Side-chain substitutions in a nanobody directed at a GYD domain-containing protein

The target is a GYD domain-containing protein from a Candidatus Lokiarchaeota archaeon: MAYVVCMGSFPSHVGREVGKTFLKLEKLPDFVKTEHVFNTAAGDYIFFSIYKIEDESKYFEGLKAITKRYSGYMDIAGYKYTLYPVLEAKDALSMIGLG

The starting nanobody, numbered sequentially along its chain, is: QVQLQESGGGLEQAGDSLRLSCAASGLTFYNYMVGWFRQAPGKEREFVAYILSSIGFTYYTNSVKGRFTISRDNAKNTVYLQMNSLKPEDTAVYYCARSADAPRPEDPSYYDYWGQGTQVTVSS

Predicted starting complex, target first:
């Protein structure tokens, strides 16, 4: 399993535009699952989305599909996102000899 | 036990109003997408309305725009469908459903959890 986290934000006044853009997104490939979506309102809307790429051999294909999903928001002023490749803590600790 | 339970259905006359509720146990509606669907006798299940919980964005099928309103109460873990100006064509079993990611809200295959349904009957 491989995970990609998206963290981002947008001004609350563009929320309707964000919602309309969401309705135009392409379906993710079957091997990419949206595991969790979290958000909070703290002036802006702040969001965290966790994606699972169920086939590690297709990691780059999965990453491209996730990235393309966010390109649909490029014209929305103030929309920001960052994709993070992440490891589960167990695996990260293993890499440095603590696991 | 994960359960969605609709309530508030009944027999109404054309022009009346009715409010449906969908309560969840064992799961949360917060940060999720919730949809209402309906199925009339002899027809396929059709999309009615949904709410994108992260931003409060709502979307309705054309036949209910201006008459129906979807809303939520996060403290009660409940989603509502206020149905005004009811028509005989609104007669159906109404279902609520939840999804983490439904960019095609009218496609029922995106929804992971479904309620049992509540009957709404509108006589002319």
């Amino acid at each position: 399993m491989a995970y990609v986290v998206c963290m981002g934000s947008f001004p609350s006044h563009v929320g309707r535009e964000v919602g309309k853009t969401f309705l135009k997104l392409e379906k993710l490939p079957d091997f990419v699952k949206t595991e969790h979506v979290f958000n909070t309102a703290a002036g802006d809307y702040i969001f965290f989305s966790i994606y699972k790429i169920e086939d590690e051999s297709k990691y780059f294909e999965g990453l491209k599909a996730i990235t393309k999903r966010y390109s649909g928001y490029m014209d929305i002023a103030g929309y920001k996102y960052t994709l993070y490749p992440v490891l589960e803590a167990k695996d990260a600790l293993s890499m440095i000899g603590l696991g | 036990q994960v359960q969605l339970q609709e309530s508030g259905g009944g027999l109404e006359q054309a022009g009346d109003s009715l409010r449906l509720s969908c309560a969840a146990s064992g799961l949360t509606f917060y940060n999720y997408m919730v949809g209402w669907f309906r199925q009339a006798p002899g027809k396929e299940r059709e999309f009615v309305a949904y709410i994108l919980s992260s931003i409060g964005f709502t979307y309705y099928t054309n036949s209910v725009k201006g008459r129906f309103t979807i809303s939520r109460d996060n403290a009660k873990n409940t989603v509502y469908l206020q149905m005004n100006s009811l028509k005989p064509e609104d007669t159906a079993v109404y279902y609520c459903a939840r999804s983490a990611d439904a960019p095609r809200p009218e496609d029922p295959s995106y929804y992971d959890y479904w309620g049992q349904g509540t009957q709404v009957t509108v006589s002319s």

All binding outcomes here are computed from predicted structures, and neither structures nor outcomes are measured.

The first design combines Ser54Tyr in the nanobody's CDR2 with Pro103Tyr in CDR3, and it ranks lower than the starting sequence. Neither molecule is placed reliably on the target, so contacts cannot explain the difference.

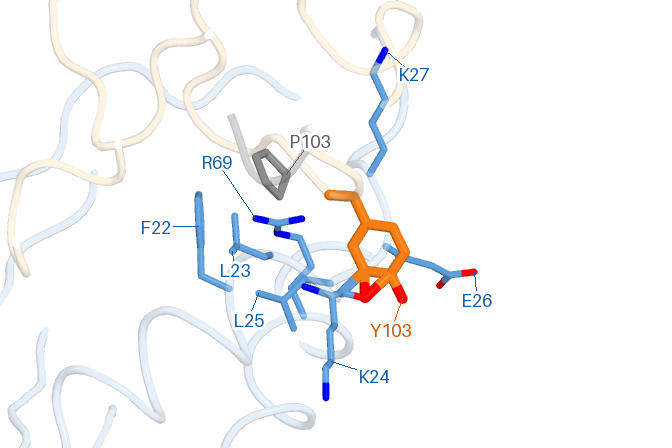
Pro103Tyr is shown with the old side chain in gray, the new one in orange and target residues, including Phe22, Leu25 and Lys27, in blue. Each close-up shows one of several predicted models, with close polar atoms joined by dashes; a bond that most other predictions lack is treated as absent in the text.

Met33His, in CDR1, leaves the ranking about where it was. The binding mode remains uncertain, and the starting sequence stays the current lead.

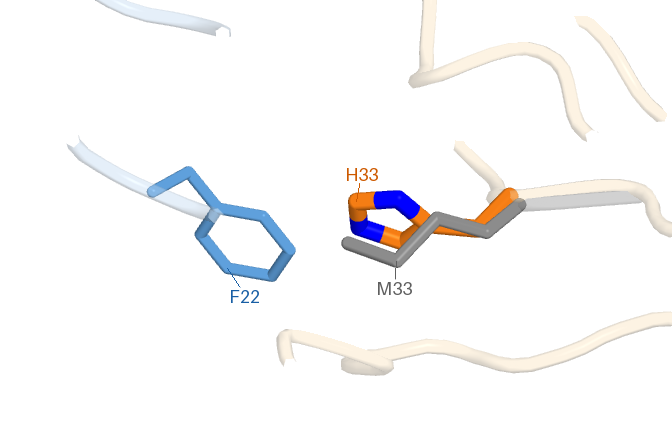
Met33His is shown beside target Phe22.

With Leu52Ile in CDR2, the nanobody is predicted to bind better. A defined pose now emerges, with Ile52 grazing Gly19 and Phe22 on a target helix. Moving the side-chain branch closer to the backbone may improve the local fit, although such light contact hardly explains the gain. This design becomes the current lead.

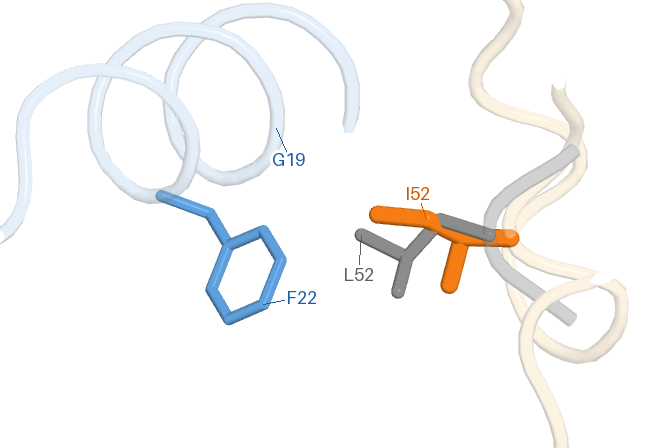
Leu52Ile is shown with target Gly19 and Phe22.

Phe57Arg, also in CDR2, ranks far lower. Phe57 lies along the target helix against Arg16, Gly19, Lys20 and Leu23, whereas the arginine variant cannot be docked with confidence. A flat ring probably suits the space over the glycine, while an added positive charge may be repelled by the basic residues around it.

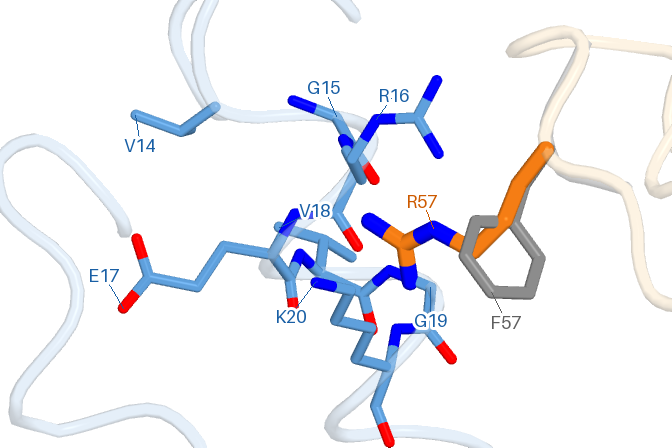
Phe57Arg is overlaid on the earlier pose, near target Arg16, Gly19 and Lys20.

The design carrying Pro103Lys is predicted to bind far worse. The proline rests against target Phe22, and with lysine the complex loses its defined arrangement. A compact, rigid residue may be needed both to shape CDR3 and to meet the aromatic ring.

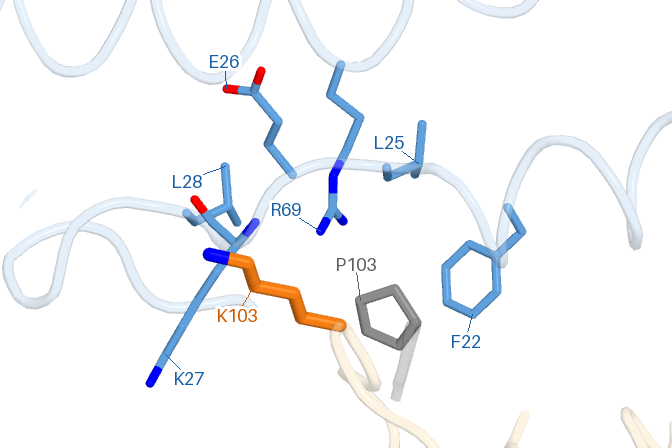
Pro103Lys is overlaid on the earlier pose, near target Phe22, Lys27 and Arg69.

Met33His, now in the Ile52 background, ranks about level with the current lead. Histidine leans on target Phe22 as methionine does, which suggests some tolerance for polarity here. The substitution is not kept.

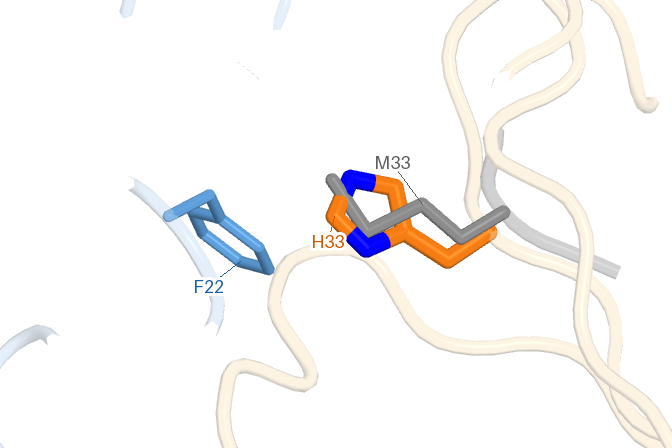
Met33His is shown in the Ile52 background with target Phe22.

Tyr110Arg in CDR3 makes little difference to predicted binding. Tyrosine only brushes target Lys27, while arginine packs against it but brings like charges together, so the two effects may cancel. Nanobody Asp101 also loses its hydrogen bond and packing with target Thr34. The current lead retains Tyr110.

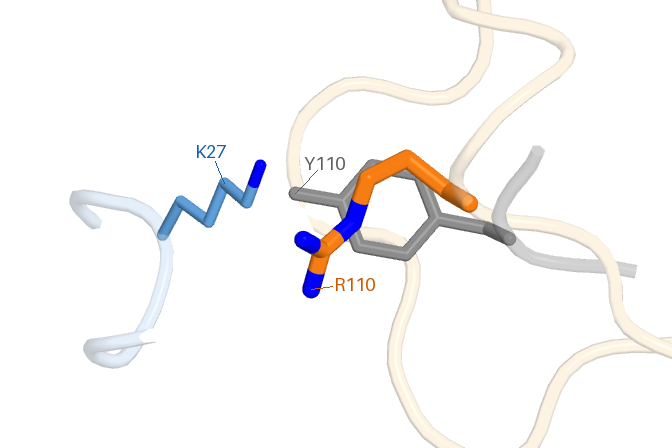
Tyr110Arg is shown next to target Lys27.

Ser54Phe ranks far higher and joins Ile52 in the current lead. Serine contacts only Asn39 on the target's strands, whereas phenylalanine extends to Thr40 and Tyr45 as well, probably burying surface that a small polar side chain leaves exposed. The gain comes despite the loss of the hydrogen bond and packing between nanobody Asp101 and target Thr34.

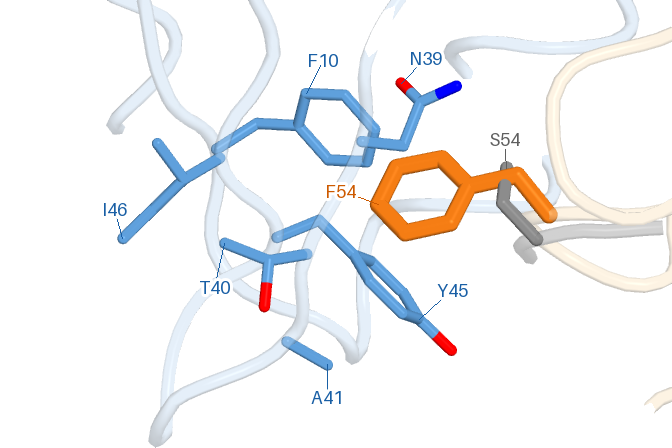
Ser54Phe is shown among target residues including Asn39, Thr40 and Tyr45.

Pairing Tyr50Gln in CDR2 with Pro105Lys in CDR3 gives a design predicted to bind much worse. Both original rings sit against target Leu23, and the variant has no dependable pose. Flexible polar side chains are plausibly poor partners for leucine, but the two effects cannot be separated.

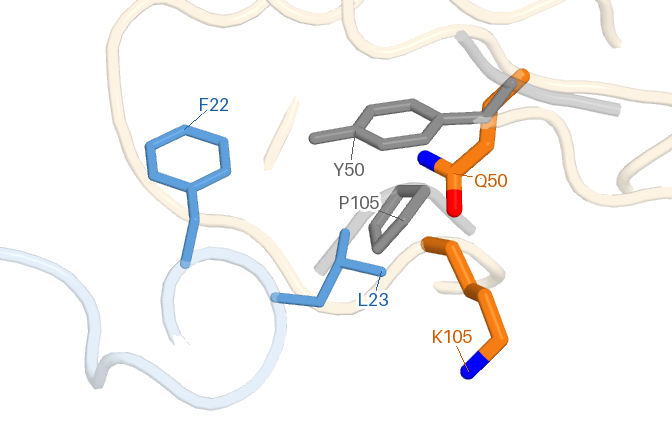
Tyr50Gln and Pro105Lys are shown with target Phe22 and Leu23.

Phe54Asn ranks far below the current lead. Like the original serine, asparagine touches target Asn39 without reaching Thr40 or Tyr45. In CDR1, Tyr30 stops packing against target Asn39, and Asn31 loses hydrogen bonds to that residue and to the target's Val37 backbone. Nanobody Asp101 regains its hold on target Thr34, which evidently does not compensate. Both comparisons with small polar residues point to the value of the phenyl ring.

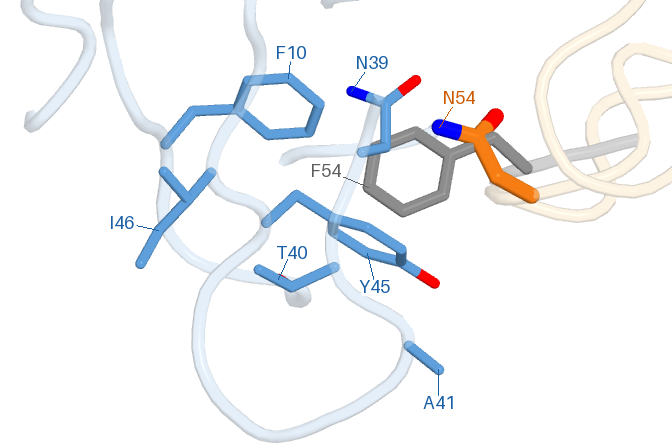
Phe54Asn is shown facing target Asn39, Thr40 and Tyr45.

When Met33Tyr and Pro103Leu are introduced together, predicted binding is far worse. Both replaced residues contact target Phe22, and the new design has no well-defined placement. Crowding around that ring or a looser CDR3 could be responsible.

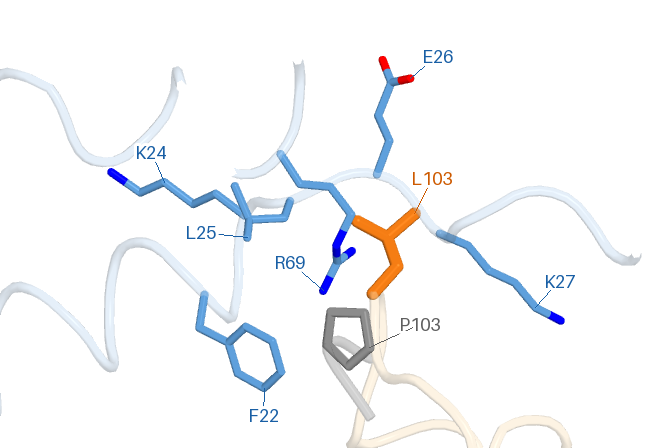
Pro103Leu is shown near target Phe22, Leu25 and Lys27.

The CDR2 pair Ile52Val and Tyr59Pro ranks much lower. Ile52 sits against target Phe22 in the current lead, but the shorter valine makes no consistent contact, and proline only skims the target Leu23 that Tyr59 packs against. Nanobody Tyr30 and Asn31 lose contacts with target Asn39 and Val37, respectively. New hydrogen bonds, from nanobody Tyr32 to target His36 and from nanobody Asp101 to target Thr34, apparently cannot make up for these losses.

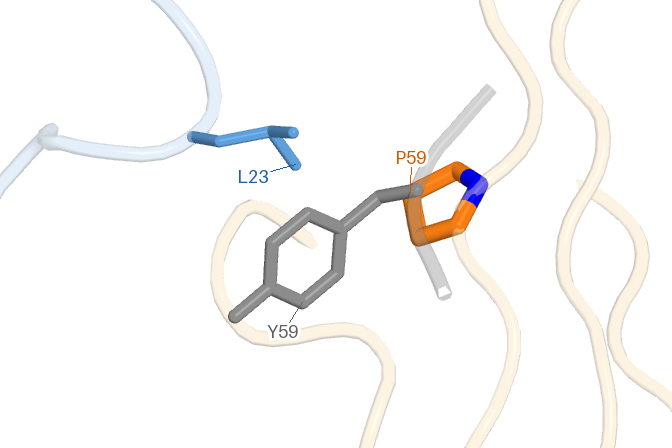
Tyr59Pro is shown beside target Leu23.

Arg104Tyr in CDR3 is predicted to bind worse. Arginine forms hydrogen bonds with the target backbone at Leu23 and Leu25. Tyrosine keeps the Leu25 bond and adds packing against target Lys27, but loses the Leu23 bond. Arginine's several donor groups may be better suited to bridging this junction of helix and loop.

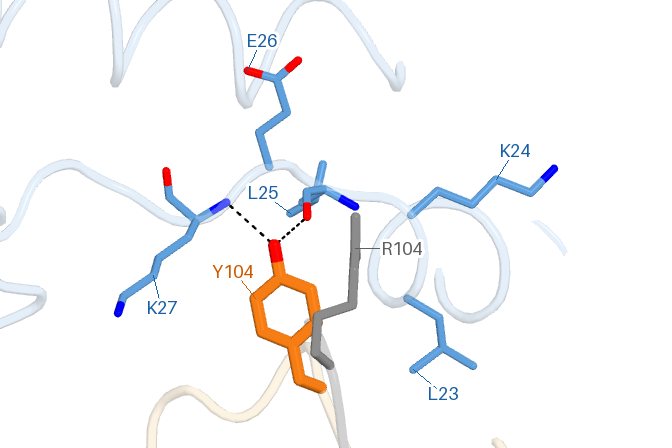
Arg104Tyr is shown along the target segment from Leu23 to Lys27.

Nearby, Ala102His ranks far lower. Either side chain makes only glancing contact with target Phe22, so the cost may be indirect. Nanobody Asp101 and Pro103 gain packing against target Thr34 and Leu25, respectively, while nanobody Arg104 loses its bond to the target's Leu23 backbone. This pattern suggests that the larger residue shifts CDR3 unfavorably.

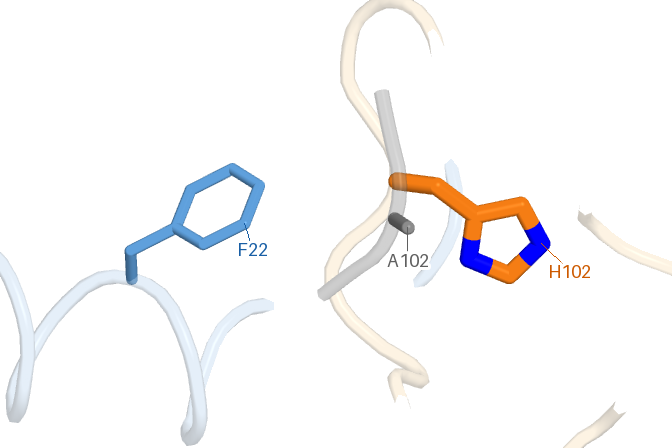
Ala102His is shown with target Phe22.

The design combining Met33Gln and Tyr50Phe is predicted to bind better, and both substitutions pass into the current lead. Glutamine preserves the contact with target Phe22. Without its hydroxyl, residue 50 exchanges packing against target Leu23 for light contact with both Phe22 and Leu23. A less polar ring may suit this hydrophobic patch, but the contacts offer no clear explanation and neither substitution can be credited alone.

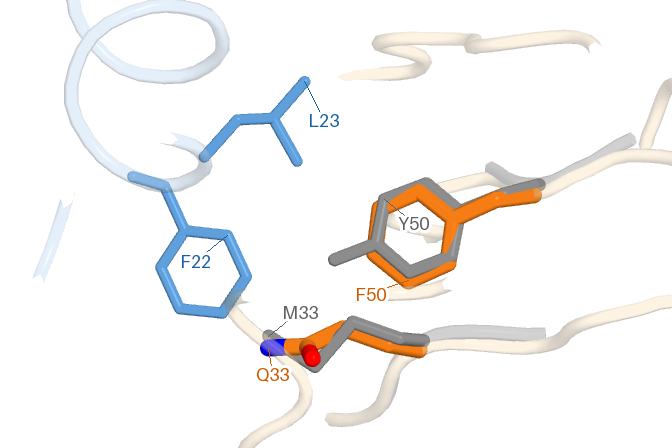
Met33Gln and Tyr50Phe are shown with target Phe22 and Leu23.

The reversion Phe50Tyr, together with Ile55Val in CDR2, ranks lower. Tyr50 settles back against target Leu23. Val55 keeps the isoleucine's contacts with target Phe10 and Tyr45 and adds Gly15, while nanobody Ile52 gains target Gly19. These added contacts do not account for the decline, which could stem from either substitution.

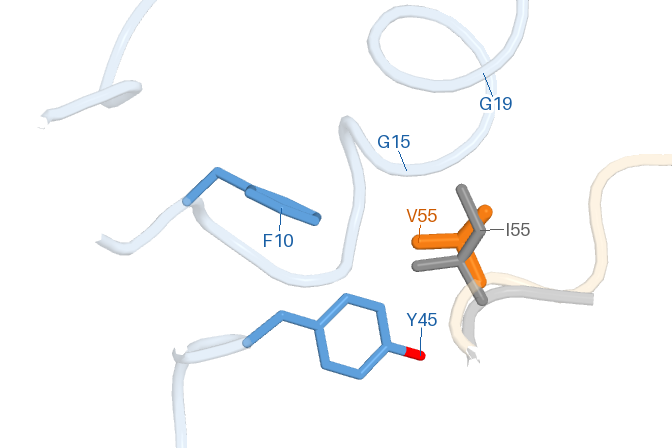
Ile55Val is shown among target Phe10, Gly15, Gly19 and Tyr45.

With Tyr59Trp and Pro103Leu, the nanobody is predicted to bind far worse. Although larger than tyrosine, tryptophan scarcely reaches target Leu23. Leu103 retains the proline's contacts with target Phe22 and Leu25 and adds Lys27, but nanobody Ala100 parts from target Thr34. A poorer ring fit, a change in CDR3 shape or both may be at work.

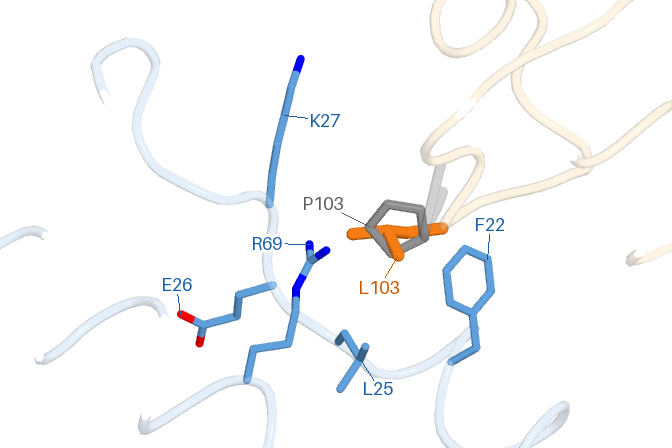
Pro103Leu is shown with target Phe22, Leu25, Glu26, Lys27 and Arg69.

The best design overall carries Met33Gln, Tyr50Phe, Leu52Ile and Ser54Phe. It ranks far higher than the starting nanobody, and its interface is predicted with moderate confidence. Its sequence is: QVQLQESGGGLEQAGDSLRLSCAASGLTFYNYQVGWFRQAPGKEREFVAFIISFIGFTYYTNSVKGRFTISRDNAKNTVYLQMNSLKPEDTAVYYCARSADAPRPEDPSYYDYWGQGTQVTVSS

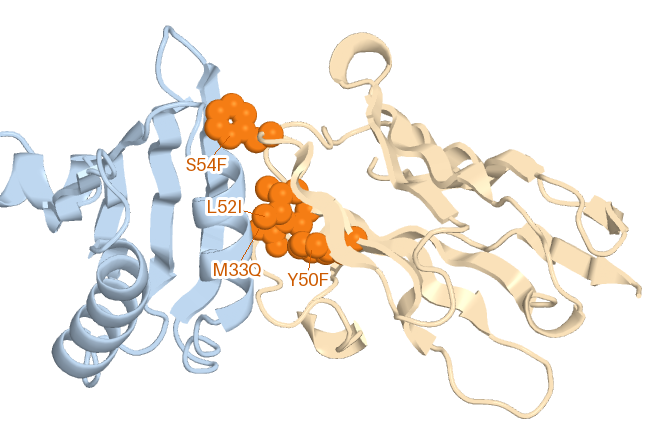
The whole final complex is shown with the target in pale blue, the nanobody in pale orange and the side chains that differ from the start as orange spheres.

The predictions favor a binder that covers both the target's helix and its neighboring strands with largely hydrophobic side chains. On the strands, they favor phenylalanine at nanobody position 54, the clearest single gain, spanning target Asn39, Thr40 and Tyr45. Beside it, nanobody Ile55 meets target Phe10 and Tyr45, while Tyr30 and Asn31 of CDR1 supply packing and hydrogen bonds in the target stretch from Val37 to Asn39.

On the helix, the favored design surrounds target Phe22 with nanobody Gln33, Ile52 and Pro103, and target Leu23 with the rings of nanobody Phe57, Tyr59 and Pro105, with Phe50 close by. Within CDR3, the predictions prefer a small residue at 102 and arginine over tyrosine at 104, although the arginine's backbone bonds are not among the final contacts. Nanobody Asp101 forms a salt bridge with target Arg69, whereas its hydrogen bond to target Thr34 appears dispensable.

The predictions disfavor small polar residues at nanobody position 54, positive charge at 57 or 103, and added bulk at 102. Every design that replaces Pro103, Pro105 or Tyr59 ranks lower, though mostly alongside another substitution. Side chains that fit the surface and preserve loop shape appear to be favored over those that merely add contacts.